Side-chain edits in a minibinder against a DUF4332 protein

The target is a DUF4332 domain-containing protein from Cyanobacteriota.

Target sequence: MTDDRPMTVEFLQPEEAAQVNAALLSSQEKFLVRVTIYGLRSLRQISEETGLKIEAITPDLVASWIQRDPSIHQQVEVDANFATFFSNLVVSSIQPLRQISEENNTAISELTVEQVIAWYERQAKRRVEQK

Starting minibinder sequence: SLKKRKKKLRKEIKKLAKEAEEKAKKKKKNKESILSLVKAVRTAINSGDDFDERNLKFFLAFAEILIEDN

Predicted structure:
């Protein structure tokens, strides 16, 4: 570990975080990716539990799921207000997930962490190549 | 003291999140995504006043990332 530890609280699984850290992305882009990956994992599990399509999952369902997710409880105090806050972040990830799904011709529930990261890297490279 | 640390954290988060929102309105890339996240932080920090210090540190880290220029 480096001595220059980031101020960021990690809410991803270790292998997910390692993949994001290795990406050729800015800190802000890596944060967007982290939210998207957490959204993918949480929305998939909620969909499996409820039978709902990911696009039909409500913020209330996400907030309830976040309160039960042991991975985030180690990092923060998950009360109702925090769960509501974080559920809005998760639901916001549906839009990029839909775009990734379309570009990969793959249902959102079938997307991989690698496909999410690659998509964000392509957006970043596209911007650099145009200039 | 804990109470003083929390008060300082809340004040800093509110300041940074406000600046991040103003900057986000001018962004060309990722504008909608960044603006959505900034507004969520502002709503959370403005709606409550009894946050755990870990949550305040999380909000601070979020605000610091969101204010970054690209």
């Amino acid at each position: 570990m480096t001595d220059d530890r980031p101020m960021t609280v990690e809410f991803l699984q270790p292998e997910e975080a390692a993949q994001v850290n290795a990406a050729l992305l800015s800190s802000q882009e890596k944060f967007l990716v982290r939210v998207t990956i957490y959204g993918l994992r949480s929305l998939r599990q909620i969909s499996e539990e409820t039978g709902l399509k990911i696009e039909a999952i409500t913020p209330d369902l996400v907030a309830s799921w976040i309160q039960r997710d042991p991975s985030i409880h180690q990092q923060v105090e998950v009360d109702a207000n925090f769960a509501t806050f974080f559920s809005n972040l998760v639901v916001s990830s549906i839009q990029p997930l839909r775009q990734i799904s379309e570009e990969n011709n793959t249902a959102i529930s079938e997307l991989t962490v690698e496909q999410v990261i690659a998509w964000y890297e392509r957006q970043a490279k596209r911007r650099v190549e145009q200039k | 003291s804990l109470k003083k640390r929390k008060k300082k954290l809340r004040k800093e988060i509110k300041k940074l999140a406000k600046e991040a929102e103003e900057k986000a309105k001018k962004k060309k890339k990722n504008k909608e995504s960044i603006l959505s996240l900034v507004k969520a932080v502002r709503t959370a920090i403005n709606s409550g006043d009894d946050f755990d210090e870990r949550n305040l540190k999380f909000f601070l880290a979020f605000a610091e990332i969101l204010i970054e220029d690209n």

Every structure and binding effect described here is computed, and none has been measured.

Problem: Should the A61V, L66V mutant be considered a gain-of-binding variant?

Solution: No, it is predicted to lose binding, so the starting design remains the current lead. In the binder's third helix, the Leu66 backbone hydrogen-bonds to target Gln28, and Ala61 grazes target Thr8. Neither valine keeps a steady contact. Valine's branching near the backbone may suit this helix poorly, though the edits cannot be judged separately.

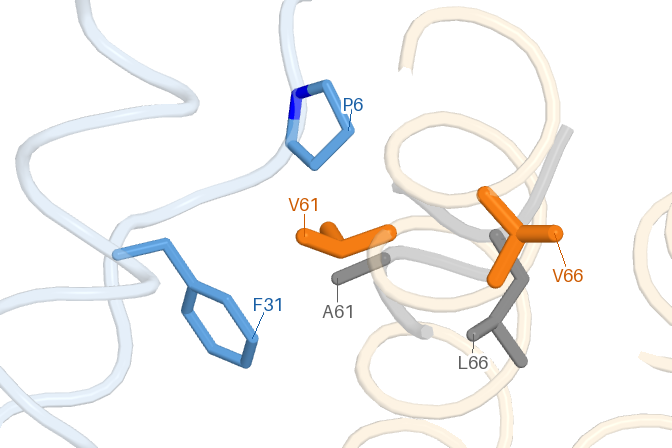
A61V and L66V near target Pro6 and Phe31, with the old binder laid onto the new pose, old side chains gray, new ones orange and target residues blue. Only one of the repeated predictions is pictured each time, with dashes for its possible hydrogen bonds; a bond that most other predictions lack is treated as absent in the text.

Problem: Does R54L improve binding to the target?

Solution: No, it makes predicted binding far worse. Arg54, in the binder's third helix, rests against target Val76 and forms a salt bridge with target Glu77. Leucine cannot pair with that negative charge, and the mutant has no reliable placement on the target.

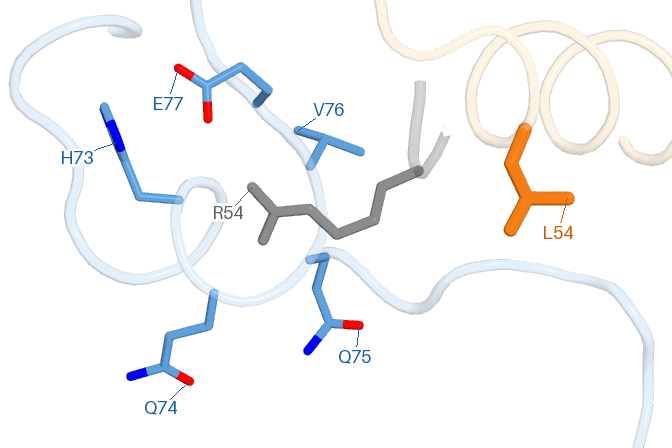
R54L laid onto the earlier pose, beside target Val76 and Glu77.

Problem: True or false: compared with the current lead, R54N changes binding to the target very little.

Solution: False; modelled binding deteriorates sharply, again without a dependable pose. Asparagine is polar, but short and uncharged. Since both replacements fail, arginine's reach and charge probably matter beside target Val76 and Glu77.

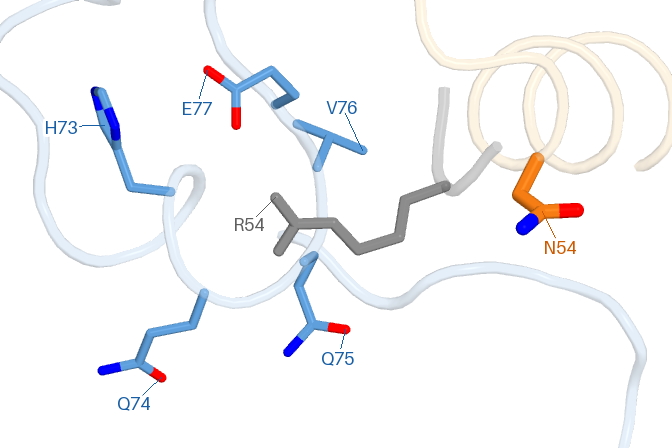
R54N laid onto the earlier pose, near target Gln75, Val76 and Glu77.

Problem: Is binding to the target enhanced by N55S?

Solution: Yes, predicted binding is enhanced, and this mutant becomes the current lead. Asn55, in the binder's third helix, hydrogen-bonds to the backbone of target Glu77 and touches target Phe82, whereas serine only brushes them. Binder Asp52 also stops packing against Glu77, while binder Ser33 meets target Leu32. The local contacts do not explain the gain; perhaps a smaller residue lets the binder settle better.

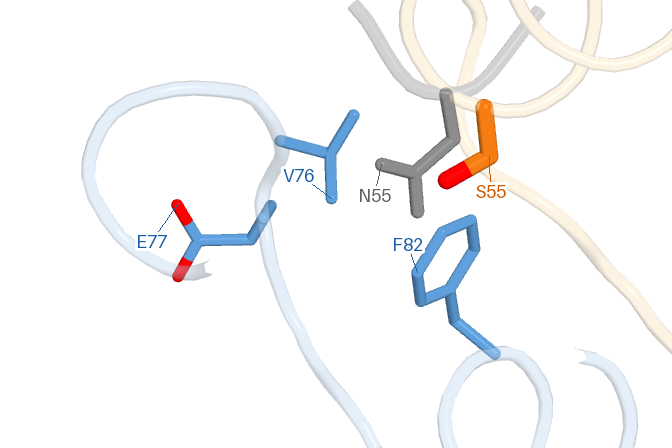
N55S beside target Val76, Glu77 and Phe82.

Problem: Should the S55N, F59I mutant be considered a gain-of-binding variant?

Solution: No, it suffers a large predicted loss. The binder adopts a different pose, with Asn55 meeting target Met7 and Gln28 instead of Glu77 and Phe82. In the same helix, Phe59 leans on target Phe85, while its replacement also reaches target Met7 and Leu89. Asn55 fits the original pose in the starting design, so isoleucine or the combination may cause the shift.

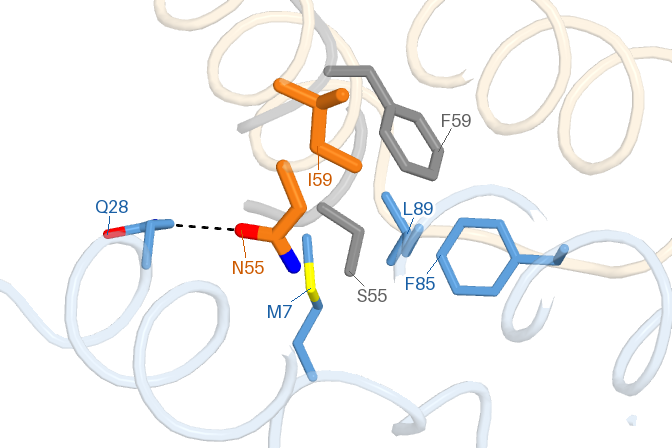
S55N and F59I with target Met7, Gln28, Phe85 and Leu89, the old binder laid onto the new pose.

Problem: Does K29D with F58Y improve binding to the target?

Solution: No, the prediction is roughly neutral, and neither edit is kept. In a binder loop, Asp29 retains lysine's contact with target Arg127 and adds a salt bridge. In the third helix, Tyr58 gains a hydrogen bond to the backbone of target Gln75 but gives up phenylalanine's contacts with target Phe11, Phe82 and Phe86. Polar gains may offset lost aromatic packing.

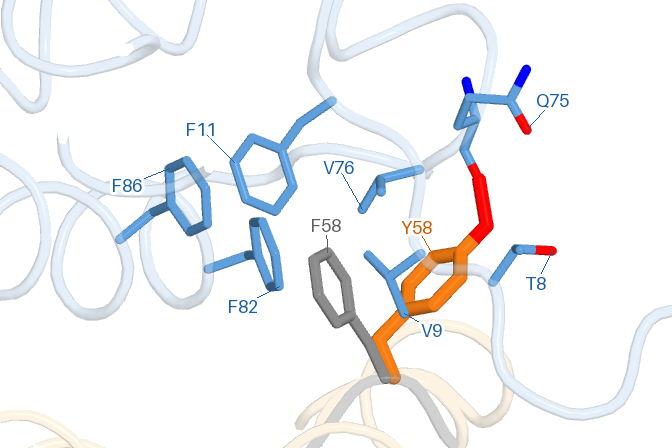
F58Y among target Val9, Phe11, Gln75, Val76, Phe82 and Phe86.

Problem: True or false: compared with the current lead, I34K changes binding very little.

Solution: False; computed binding deteriorates greatly. Ile34, in the binder's second helix, lies against target Gln28 and Leu32. With lysine, no convincing complex emerges, plausibly because a charge is costly to bury against leucine.

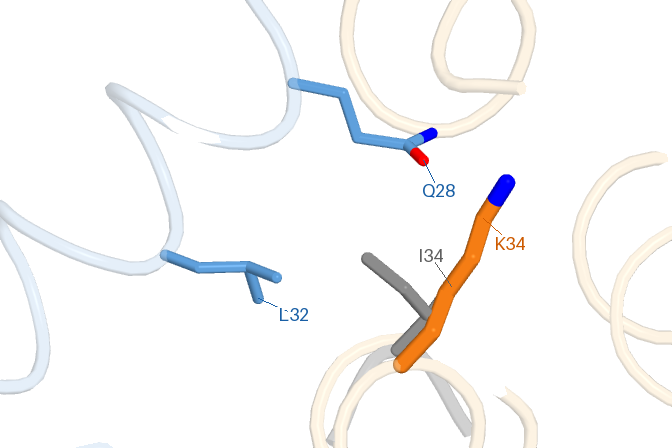
I34K laid onto the earlier pose, beside target Gln28 and Leu32.

Problem: Is binding enhanced in the D50G, R54N mutant?

Solution: No, predicted binding is greatly diminished. In the current lead, the backbone of loop residue Asp50 hydrogen-bonds to target Asn81, while Arg54 bonds to the backbone of target Gln75 and touches Val76. The replacements make only glancing contacts. The earlier R54N result suggests that losing arginine could suffice, although glycine may also loosen the loop.

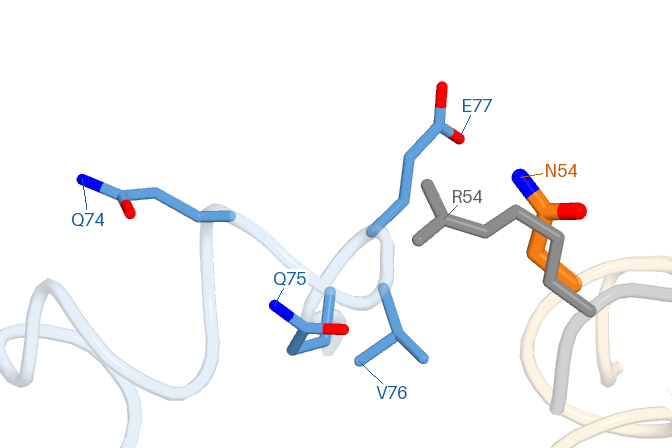
R54N near target Gln75, Val76 and Glu77.

Problem: Should L37M be considered a gain-of-binding variant?

Solution: No, it is expected to lose binding. Leu37, in the binder's second helix, sits among target Phe31, Val35 and Leu89. Methionine keeps these and adds target Leu32, but among other shifts, binder Ser33 loses Leu32 and binder Phe62 loses target Phe11. The longer, more flexible chain may disturb neighboring packing.

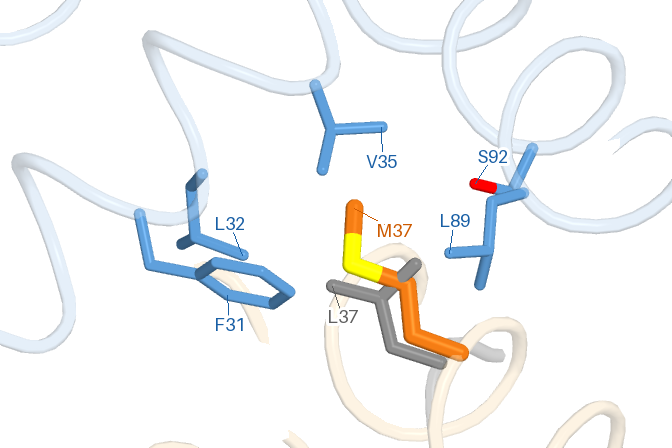
L37M among target Phe31, Leu32, Val35 and Leu89.

Problem: Does K29Y improve binding to the target?

Solution: No, it makes modelled binding much worse. Binder Lys29 lies against target Arg127, and the tyrosine mutant cannot be placed with confidence. Aromatic rings often pair well with arginine, so the contacts leave this result unexplained.

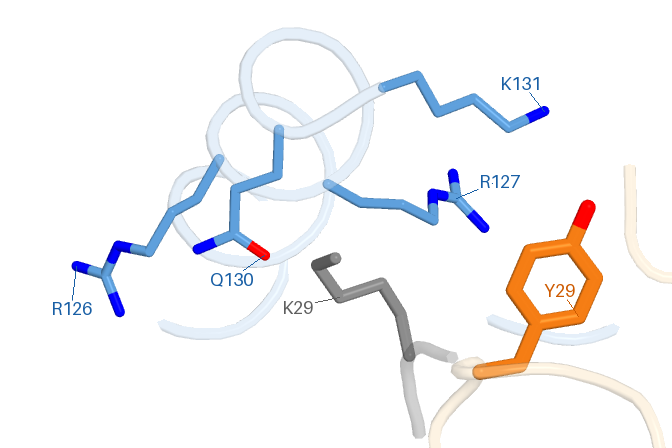
K29Y laid onto the earlier pose, near target Arg126, Arg127 and Gln130.

Problem: True or false: compared with the current lead, S33F changes binding very little.

Solution: False; predicted binding improves greatly, and the edit is carried forward. Ser33, in the binder's second helix, touches only target Leu32. Phenylalanine spreads across Leu32, Val35, Ser92, Ser93 and Pro96, probably burying surface that serine leaves open. Binder Ser36 also gains a hydrogen bond to target Ser92, although binder Ile34 and Leu37 lose contact with target Gln28 and Phe31, respectively.

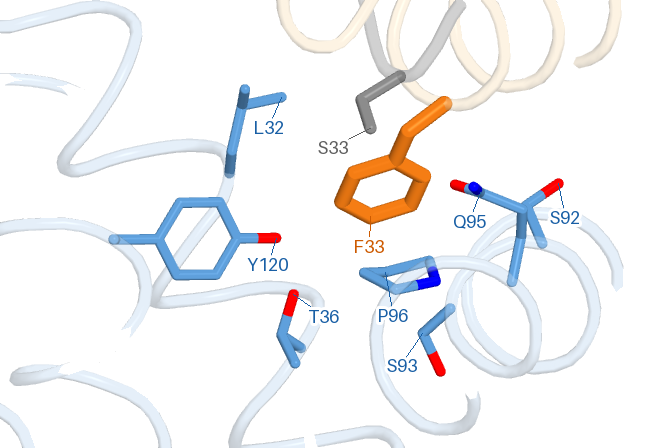
S33F beside target Leu32, Ser92, Ser93 and Pro96.

Problem: Is binding enhanced in the K29F, F59M mutant?

Solution: Yes, computed binding is enhanced, and both edits join the current lead. Binder Lys29 only skims target Gln123, Arg126 and Arg127, whereas Phe29 settles against Arg126, Arg127 and Gln130, where its ring may attract the positive charges. Binder Met59 preserves the contact with target Phe85, and binder Phe51 now meets target Phe82. Neither edit can be credited alone.

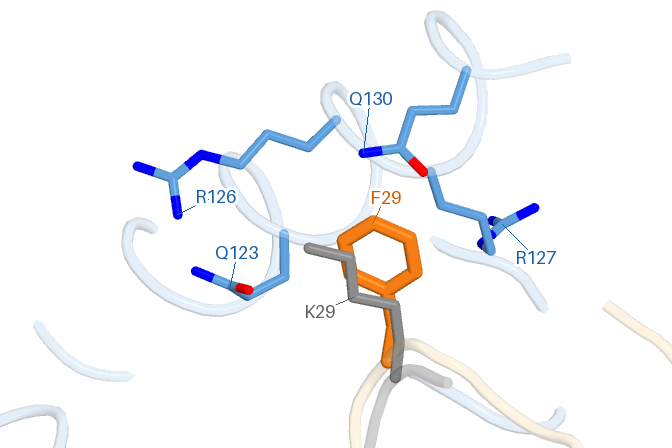
K29F beside target Gln123, Arg126, Arg127 and Gln130.

Problem: Should the F29H, F33I mutant be considered a gain-of-binding variant?

Solution: No, predicted binding falls steeply, and the pose becomes uncertain. The edits replace the binder rings covering target Arg126 and Arg127 and the patch around target Leu32 and Pro96. Histidine is more polar and isoleucine lacks a broad, flat face, so either or both could be responsible.

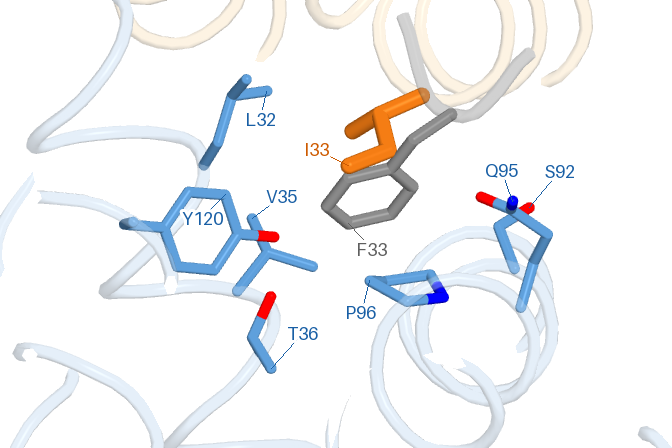
F33I laid onto the earlier pose, near target Leu32, Val35, Ser92 and Pro96.

Problem: Does F29W improve binding to the target?

Solution: No, it is predicted to be roughly neutral, so Phe29 stays in the binder. Tryptophan touches the same target residues, Arg126, Arg127 and Gln130. The site apparently has room for a larger ring without rewarding it.

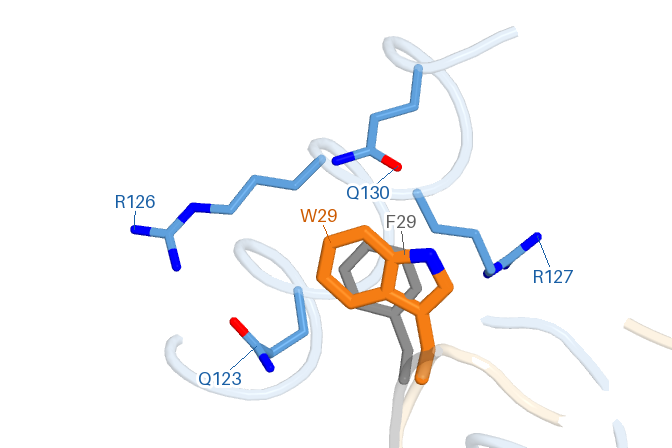
F29W beside target Arg126, Arg127 and Gln130.

Problem: True or false: compared with the current lead, M59W changes binding very little.

Solution: False; modelled binding deteriorates. Both side chains touch target Phe85. Binder Ala40 and Phe58 gain contact with that ring, and Arg54 regains its salt bridge to target Glu77, but binder Asp49, Asp50 and Phe51 lose contacts with target Asn81 or Phe82. Tryptophan's bulk may ease that loop away.

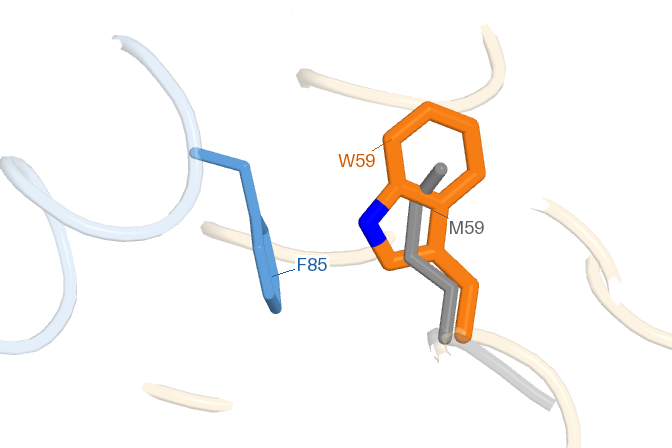
M59W beside target Phe85.

Problem: Is binding to the target enhanced by D52K?

Solution: No, predicted binding is essentially unaltered, and the edit is not kept. Asp52, in a binder loop, sits near the similarly charged target Glu77. Lysine removes that pairing and touches Glu77 without forming a salt bridge. Water may screen these charges enough that the swap matters little.

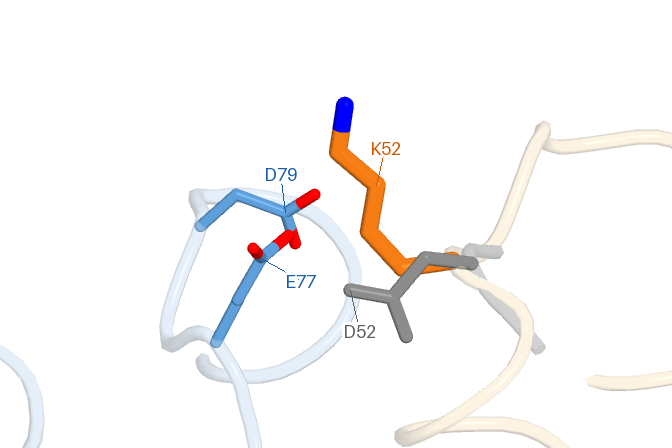
D52K near target Glu77 and Asp79.

Problem: Should A44F be considered a gain-of-binding variant?

Solution: No, the computed effect is neutral, and alanine stays. Ala44, in the binder's second helix, already touches target Phe85, and phenylalanine adds target Thr84 and Asn88. These polar neighbors may offer a ring little benefit.

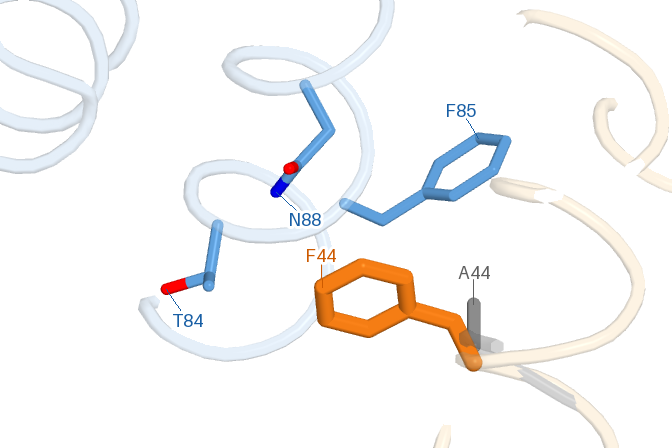
A44F beside target Thr84, Phe85 and Asn88.

The best design overall carries K29F, S33F, N55S and F59M. It has a confidently modelled interface and is predicted to bind far better than the start.

Final sequence: SLKKRKKKLRKEIKKLAKEAEEKAKKKKFNKEFILSLVKAVRTAINSGDDFDERSLKFMLAFAEILIEDN

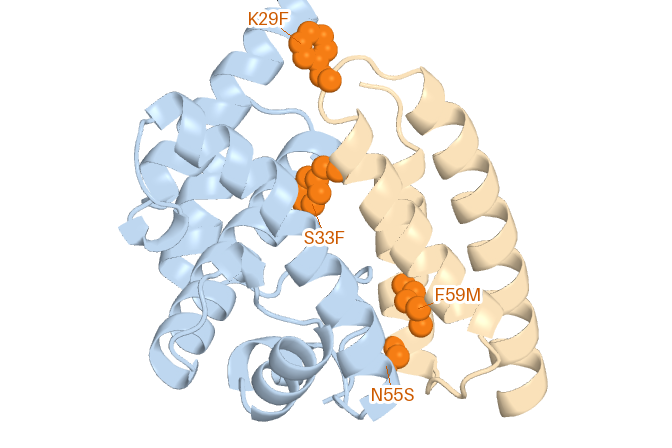
The whole final complex, with the target pale blue, the binder pale orange and side chains that differ from the start as orange spheres.

The predictions favor a hydrophobic face built from the binder's second and third helices. Phenylalanine at 33, covering target Leu32, Val35 and Pro96, gives the clearest single gain, with Ile34 and Leu37 alongside on target Leu32 and Leu89. Binder Phe58 and Phe62 engage the target's cluster of phenylalanines, and Met59 rests on target Phe85. At binder position 29, phenylalanine or tryptophan suits target Arg126 and Arg127, although tyrosine fares badly in an earlier background.

Among the binder's polar features, the predictions favor arginine at 54 and a small serine at 55. The best design also retains backbone hydrogen bonds from Asp50 to target Asn81 and from the binder's C-terminal end to target Gln28. The results argue against lysine at 34, methionine at 37, leucine or asparagine at 54 and tryptophan at 59, and less directly against the paired edits that include isoleucine at 33 or 59 or valines at 61 and 66. Extra bulk at 44 and a reversed charge at 52 bring no predicted benefit.